Refining a nanobody against a bacterial ChrR cupin-like domain protein

The nanobody covers a surface of the bacterial ChrR cupin-like domain protein that is made almost entirely of loops. These present methionines, prolines and aromatic rings, interspersed with polar side chains and backbone groups available for hydrogen bonding.

Target sequence: MTSQKEHKEFHSVDMDDEGWHSPPGYPLEIEQKILAGSLDENHMTGNRTRLLRFKPGAYTTMPFVHDYWEEVYLISGDLVVGGADDAQRASSFSSNTYACRPPGVYHGPFRSETGCLLLEFHYYSGPPAL

Starting nanobody: QVQLVESGGGVVQPGRSLRLSCAASGFTGSISSMGWYRQAPGKQRELVARIWLPGGITNYADSVKGRFTISRDNSKNTMYLQMNSLKPEDTAVYYCAALVRLSPTTVEYHWGQGTQVTVSS

Predicted starting complex, target first:
């Protein structure tokens, strides 16, 4: 197993470098920057810490689901969840908002009017059953 | 207790097809996903294909996209893997798996016993 995080002390994160890329399945207006680690979804191992950034007006159209744990902290901006076809079903959130999602929990779709920045932790808990 | 029983494995020549089946029974919770994993000798078990419930989102390993298709028959509580254009590197034991939600805070994977697929000339 080689998906361990490296030791990193305090350091500045360059928010404007070439380390931002759209993750697979995301629109170009939503980008990630990996801070530490990685996932191996095929083998259900690893852990990943990333920033996820929505440009103003960015949105997704379908909900997400995955087999790893996900924790999300909304650092700044706004995030609207749900309500793709009925705005009254949408929930709006701002800075200092947190989510913890076990495997298999559907979430989203998402949009951000002003843009937002999220800190996300992804991990597999324990070895897979054989 | 959840039980998953695979069938349909065998020995075939490259380029041929097989269809695997997985019958599921004994649920005490809701199934979040069903899927197929495989393990070749000396390698770790890896995802082949998965279908998420109830929305039907599917995931495929890059190595099988366009060749393998996962499907489900809700009336028979059975999941299938259609494997076309088989290659020697597809040789492995194939396991059916289900991710079961037992409570708001508890999820578990359940595994079948495996079925051997061998692709050789």
């Amino acid at each position: 197993m080689t998906s361990q995080k490296e030791h990193k002390e305090f350091h500045s994160v360059d928010m404007d470098d070439e380390g931002w890329h759209s993750p697979p399945g995301y629109p170009l207006e939503i980008e990630q920057k990996i801070l530490a680690g990685s996932l191996d979804e095929n083998h259900m191992t690893g852990n990943r810490t990333r920033l996820l950034r929505f440009k103003p007006g960015a949105y997704t159209t379908m909900p997400f689901v995955h087999d790893y744990w996900e924790e999300v902290y909304l650092i700044s901006g706004d995030l609207v969840v749900g309500g793709a076809d009925d705005a009254q079903r949408a929930s709006s959130f701002s800075s200092n908002t947190y989510a913890c999602r076990p495997p298999g929990v559907y979430h989203g779709p998402f949009r951000s009017e002003t843009g937002c920045l999220l800190l996300e932790f992804h991990y597999y808990s324990g070895p897979p059953a054989l | 207790q959840v039980q998953l029983v695979e069938s349909g494995g065998g020995v075939v020549q490259p380029g041929r097809s097989l269809r695997l089946s997985c019958a599921a029974s004994g649920f005490t919770g809701s199934i979040s996903s069903m899927g197929w994993y495989r393990q070749a000798p000396g390698k770790q078990r890896e995802l082949v294909a998965r279908i998420w419930l109830p929305g039907g989102i599917t995931n495929y390993a890059d190595s099988v996209k366009g060749r393998f298709t996962i499907s489900r028959d809700n009336s028979k509580n059975t999941m299938y893997l259609q494997m076309n254009s088989l290659k020697p590197e597809d040789t492995a034991v194939y396991y059916c798996a289900a991710l079961v939600r037992l409570s708001p805070t508890t999820v578990e994977y359940h595994w079948g016993q495996g079925t051997q697929v061998t692709v050789s000339s």

All structures and effects below are computed by a structural model, so they are plausible but have not been measured. Residues are numbered sequentially along each chain, not by an antibody scheme. Each variant is made from, and compared with, the working design, meaning the best so far.

1. T105D/V107P, in the binder's CDR3, is expected to help. Val107 rests against target Pro103, and proline keeps that contact while also reaching target Trp69. Thr105 has no steady partner, whereas aspartate grazes the target's Trp69 and Pro102. A rigid proline ring may suit this ring-lined patch, though neither replacement is tested alone. Both enter the working design.

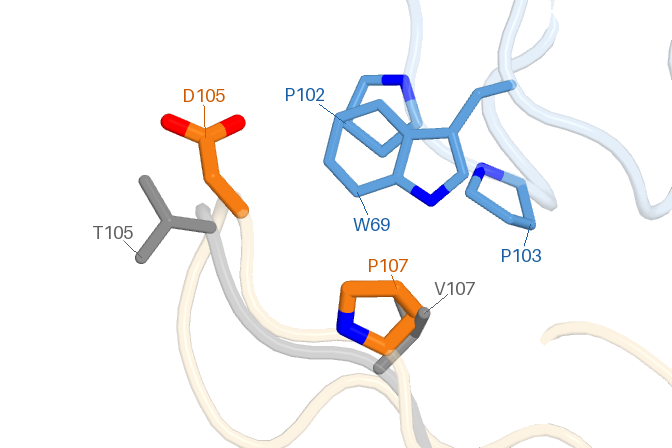
T105D/V107P beside target Trp69, Pro102 and Pro103, with old side chains gray, new ones orange and target residues blue. Only one of the repeated predictions is pictured each time, with dashes for its possible hydrogen bonds; the description keeps to bonds found in a majority of the models.

2. P107Y/Y109Q, also in CDR3, is expected to hurt badly. It removes the proline lying against target Trp69 and Pro103, and the tyrosine that meets target Met44 and hydrogen-bonds to the backbone of target Asp67. The variant cannot be placed reliably, so its new contacts are unknown.

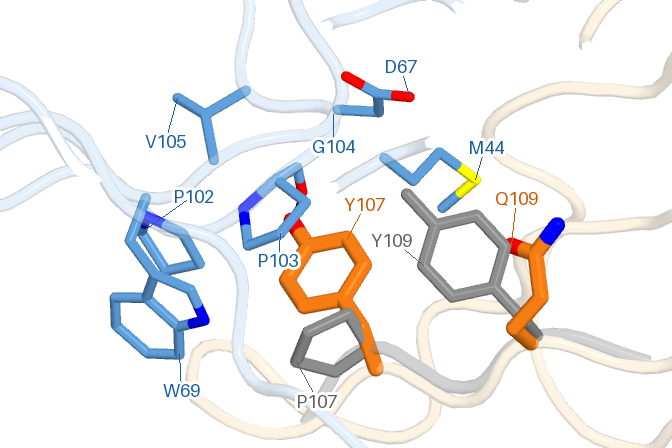
P107Y/Y109Q near target Met44, Asp67, Trp69 and Pro103.

3. R50Y/P107L is expected to hurt severely. In CDR2, Arg50 forms a salt bridge with target Asp67 that neutral tyrosine cannot reproduce, while leucine replaces the proline beside target Trp69. No dependable binding geometry emerges, and either loss could be responsible.

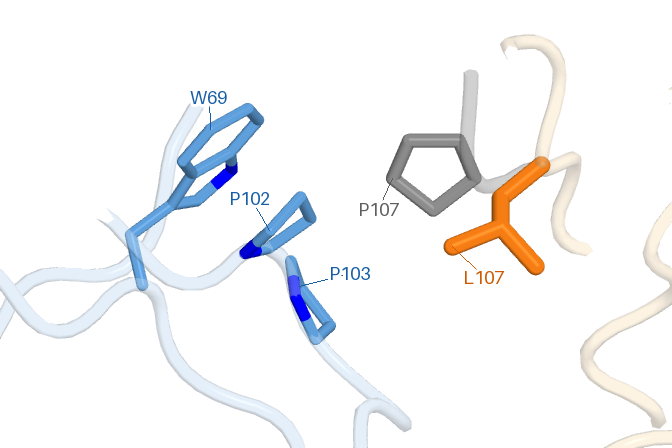
P107L, laid onto the earlier design's pose, beside target Trp69, Pro102 and Pro103.

4. With L53I/P107N, the change is expected to hurt greatly. Leu53 in CDR2 only brushes target Tyr106, so giving up Pro107's nonpolar contacts for a polar amide seems the likelier cause. The modelled complex is too uncertain to confirm this.

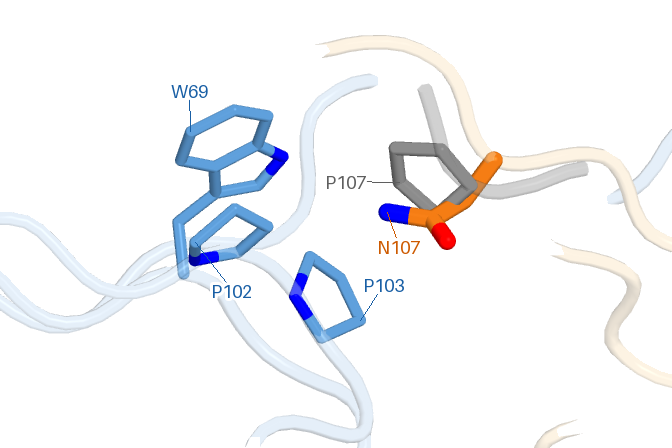
P107N beside target Trp69, Pro102 and Pro103.

5. I57L/L99I, spanning CDR2 and CDR3, is expected to hurt. Ile57 lightly touches target Pro63, Val65 and Tyr106, while leucine grazes only Val65. Binder residue 99 shifts from target Pro103 to Asp67, arguably a poorer neighbor for a hydrocarbon. New contacts from binder Ser32 to target Gly104 and binder Tyr109 to target Pro103 apparently do not compensate.

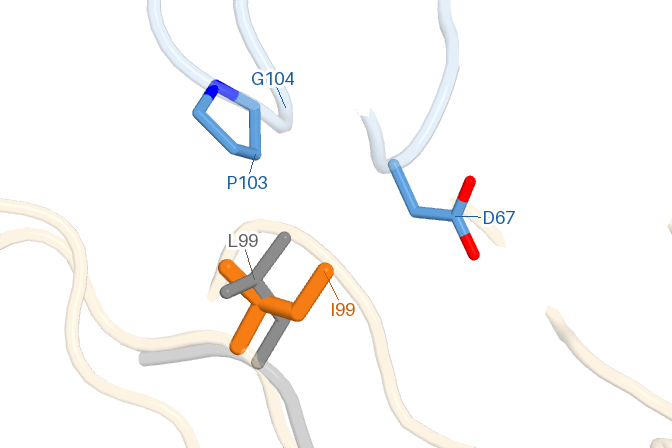
L99I among target Asp67, Pro103 and Gly104.

6. I57Y is expected to make little difference. The tyrosine ring settles against target Met62 and Tyr106, replacing isoleucine's glancing contacts. Closer packing does not by itself bring a predicted gain, and the working design keeps Ile57.

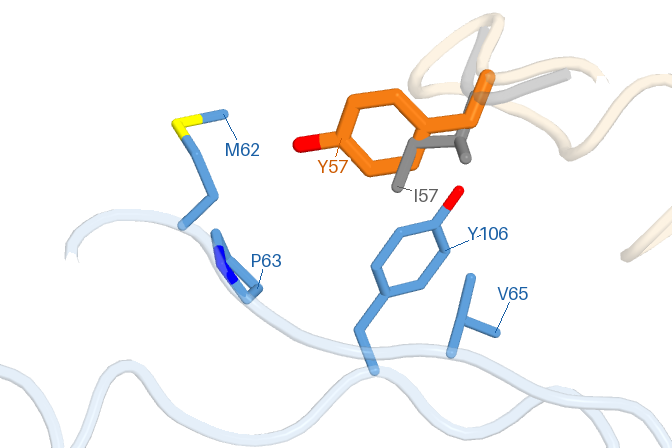
I57Y beside target Met62, Pro63, Val65 and Tyr106.

7. R50N is expected to hurt a great deal. Short, neutral asparagine cannot maintain the salt bridge to target Asp67, and the binder no longer finds a convincing placement. As a lone replacement, it suggests that charge, reach or both matter here.

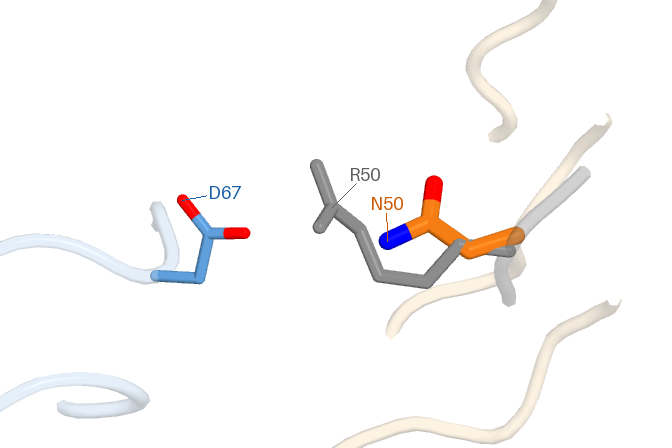
R50N beside target Asp67.

8. Y109V is expected to hurt sharply. Binder Tyr109 combines a ring against target Met44 with a hydrogen bond to the backbone of target Asp67. Valine has neither the length nor the hydroxyl for that double role, which may be why the complex becomes poorly defined.

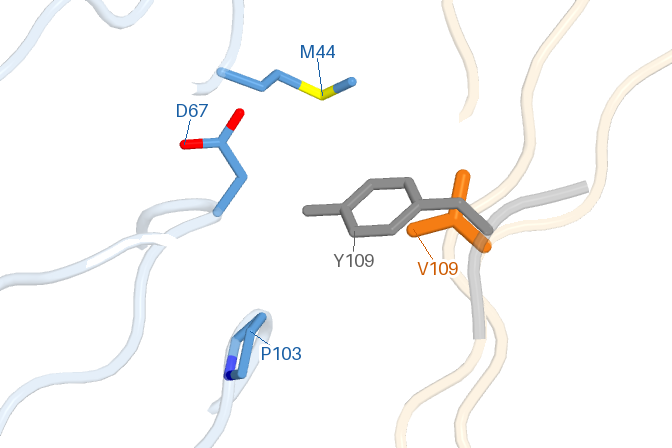
Y109V near target Met44, Asp67 and Pro103.

9. The pair L53N/L99I is expected to hurt. In the working design, Leu53 skims target Tyr106 and Leu99 lies against target Pro103, but their replacements cannot be located with confidence. L99I also appears in variant 5, hinting that branching near the backbone fits poorly, although both cases involve another replacement.

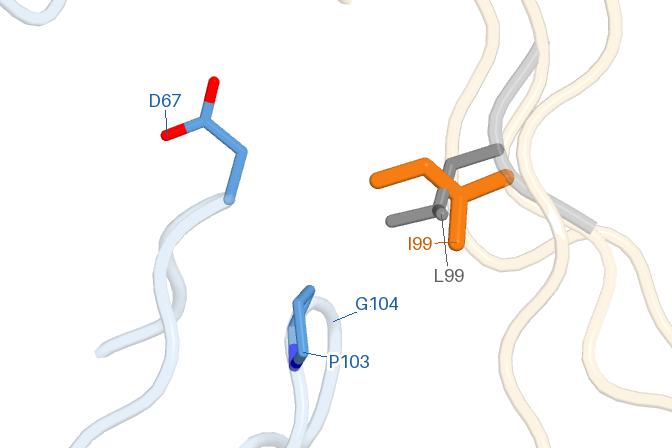
L99I near target Asp67, Pro103 and Gly104.

10. G55L/I57F, in CDR2, is expected to help. Leucine preserves glycine's backbone hydrogen bond to target Tyr106 and adds packing against that residue and target Pro63. Phenylalanine trades isoleucine's light touches for firmer contact with target Met62, Pro63 and Tyr106. Together they probably bury this hydrophobic patch better; variant 6 cautions against crediting the ring alone. Both are carried forward.

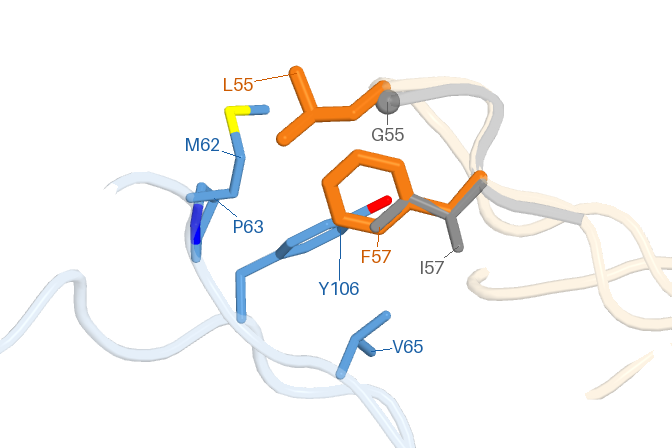
G55L/I57F beside target Met62, Pro63, Val65 and Tyr106.

11. S32K/L99Y is expected to hurt badly. Ser32 in CDR1 sits against target Gly104, and binder Leu99 against the adjacent target Pro103. Both replacements are larger and may crowd this turn, but there is no trustworthy arrangement in which to check.

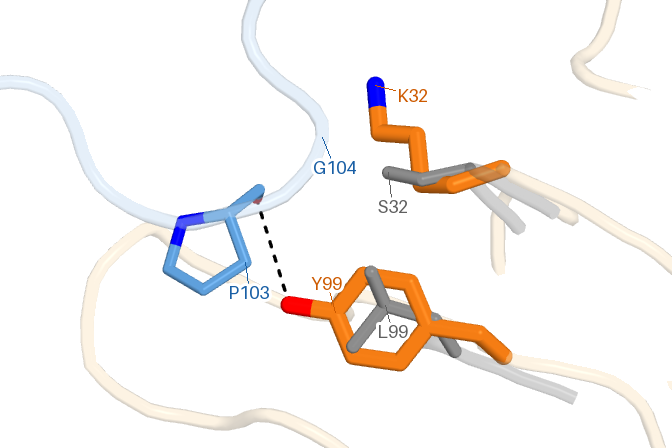
S32K/L99Y beside target Pro103 and Gly104.

12. W52Y, in CDR2, is expected neither to help nor to hurt. Either ring lies across target Val65, His66 and Asp67. The tyrosine adds hydrogen bonds to Asp67 and, through its backbone, to target Tyr106. Binder Phe57 also reaches target Val65, and binder Tyr109 bonds to Asp67. These additions leave the unchanged outcome unexplained, and Trp52 stays.

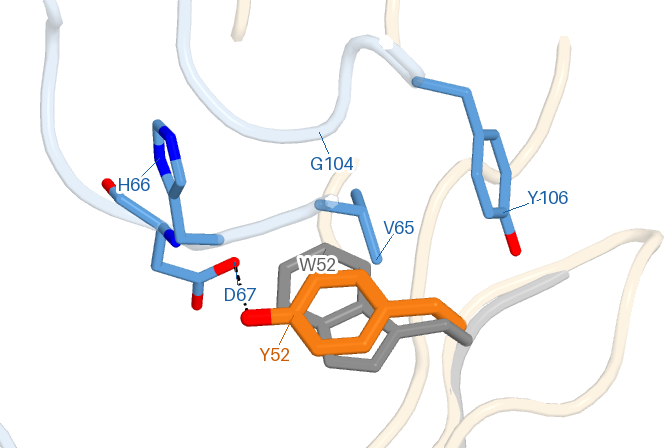
W52Y among target Val65, His66, Asp67 and Tyr106.

13. S32H/G56P is expected to hurt severely. Histidine retains serine's contact with target Gly104 and hydrogen-bonds to its backbone, and binder Tyr109 gains a bond to target Asp67. Proline loses only glycine's faint touch on target Tyr106. The contacts do not explain the damage; bulk at binder position 32 or strain from proline in CDR2 might.

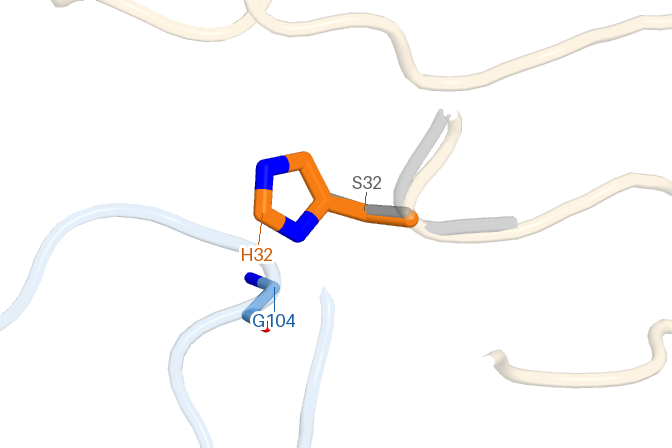
S32H beside target Gly104.

14. Combining L55W/R101Y is expected to hurt. Tryptophan extends to target Met62 but loses leucine's backbone hydrogen bond to target Tyr106. In CDR3, Arg101 grazes target Pro103 and Val105, whereas tyrosine bonds to the Pro103 backbone. Binder Phe57 gains target Val65, but binder Pro107 loses Pro103. The large rings may displace more useful contacts than they create.

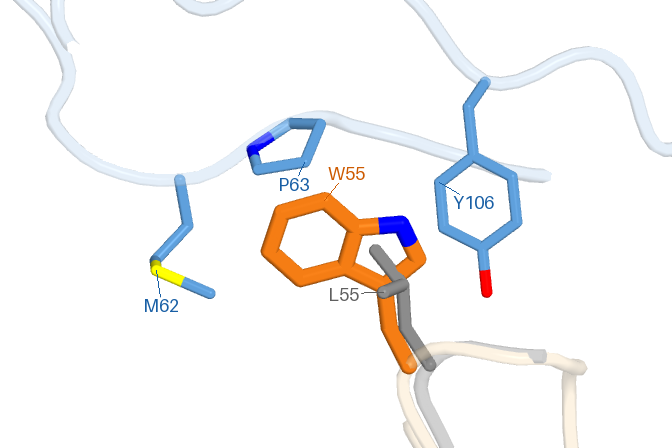
L55W beside target Met62, Pro63 and Tyr106.

15. S32W is expected to hurt. Tryptophan keeps serine's contact with target Gly104 and spreads to Val105, while binder Pro107 parts from target Pro103. This single replacement suggests that bulk in CDR1 can disturb the seating of CDR3, in keeping with variants 11 and 13.

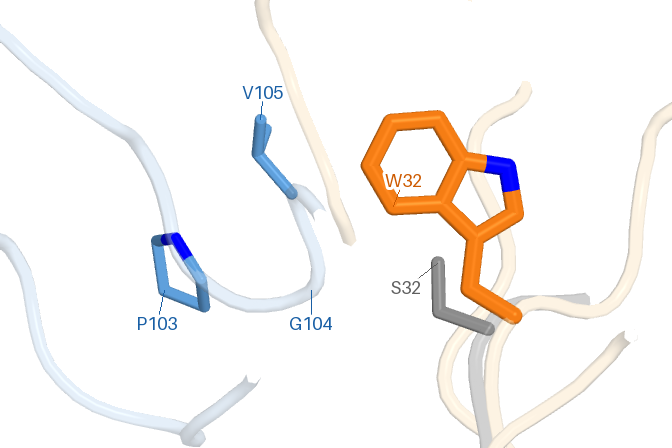
S32W near target Pro103, Gly104 and Val105.

16. F57I/Y109V is expected to hurt greatly. It removes Phe57's ring from target Met62, Pro63 and Tyr106, and Tyr109's from target Met44 and Pro128, leaving the binder's position unresolved. Y109V alone is very damaging in variant 8, so the result says little about F57I.

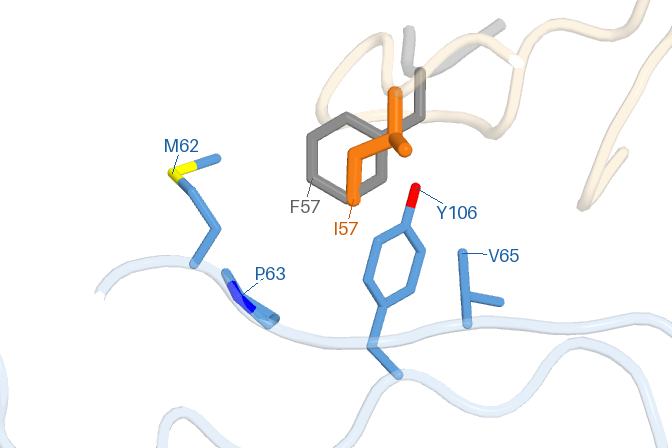
F57I beside target Met62, Pro63, Val65 and Tyr106.

17. R101A/P107N is expected to hurt a great deal. Alanine loses arginine's slight contacts, and asparagine exchanges proline's packing against target Trp69 and Pro103 for a hydrogen bond to the Pro103 backbone. Binder Tyr109 also bonds to target Asp67. Polar contacts seem a poor substitute here, although every variant that removes Pro107 changes something else too.

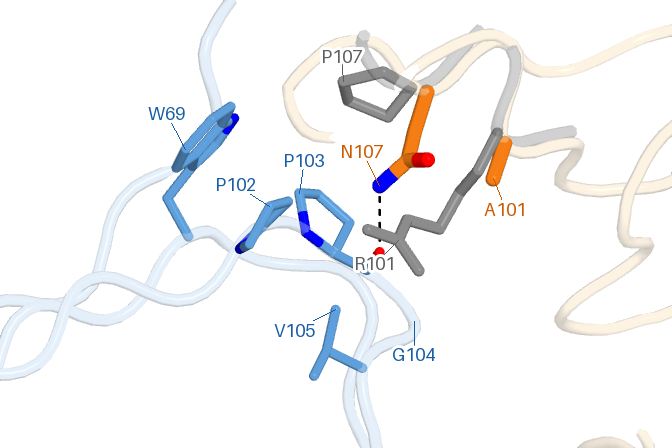
R101A/P107N near target Trp69, Pro102, Pro103 and Val105.

18. R50K is expected to help. Lysine preserves the salt bridge with target Asp67, while framework Glu46 comes against target His43 and binder Tyr109 gains a hydrogen bond to Asp67. That bond also appears in variants that fare no better or far worse, so it is not a sufficient explanation. The smaller positive group may simply fit more comfortably. Lys50 joins the working design.

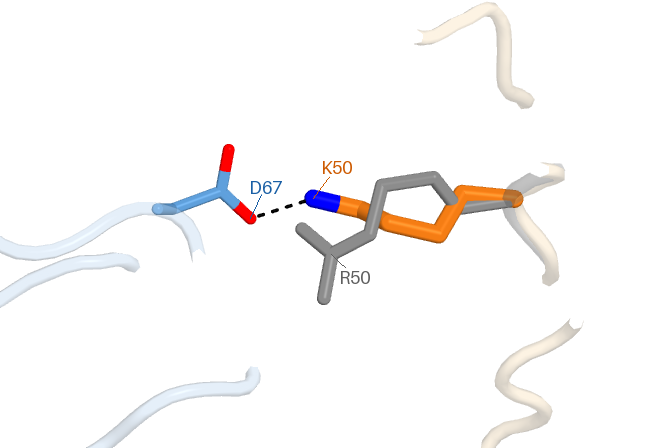
R50K beside target Asp67.

The best design overall is variant 18, carrying R50K/G55L/I57F/T105D/V107P. It is predicted to be far better than the start, with moderate confidence in the modelled interface.

Final nanobody: QVQLVESGGGVVQPGRSLRLSCAASGFTGSISSMGWYRQAPGKQRELVAKIWLPLGFTNYADSVKGRFTISRDNSKNTMYLQMNSLKPEDTAVYYCAALVRLSPDTPEYHWGQGTQVTVSS

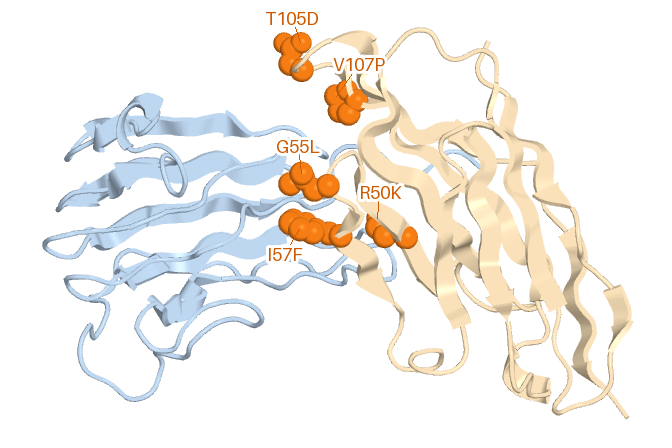
The whole final complex, with the target pale blue, the binder pale orange and side chains that differ from the start as orange spheres.

For this target, the predictions favor a positive charge at binder position 50, preferably lysine, opposite target Asp67. Aromatic binder residues flank that salt bridge: tryptophan or tyrosine at 52 lies along target Val65 to Asp67, and Tyr109 links Asp67 with target Met44.

They also favor nonpolar side chains that fit the neighboring patches. Binder Leu55 and Phe57 together cover target Met62, Pro63 and Tyr106. Binder Leu99 and Pro107, the latter introduced with Asp105, cover the area of target Pro103 and Trp69. The unchanged framework completes the interface, with Tyr37 and Trp111 against target Met44, and Leu47 pairing backbones with target Asn42.

The predictions argue against neutralizing binder position 50, shrinking Tyr109 or enlarging Ser32. Paired replacements also caution against losing Pro107 or Leu99, or putting proline at 56. Extra hydrogen bonds and larger rings do not guarantee a predicted gain, especially when existing packing is lost along the way.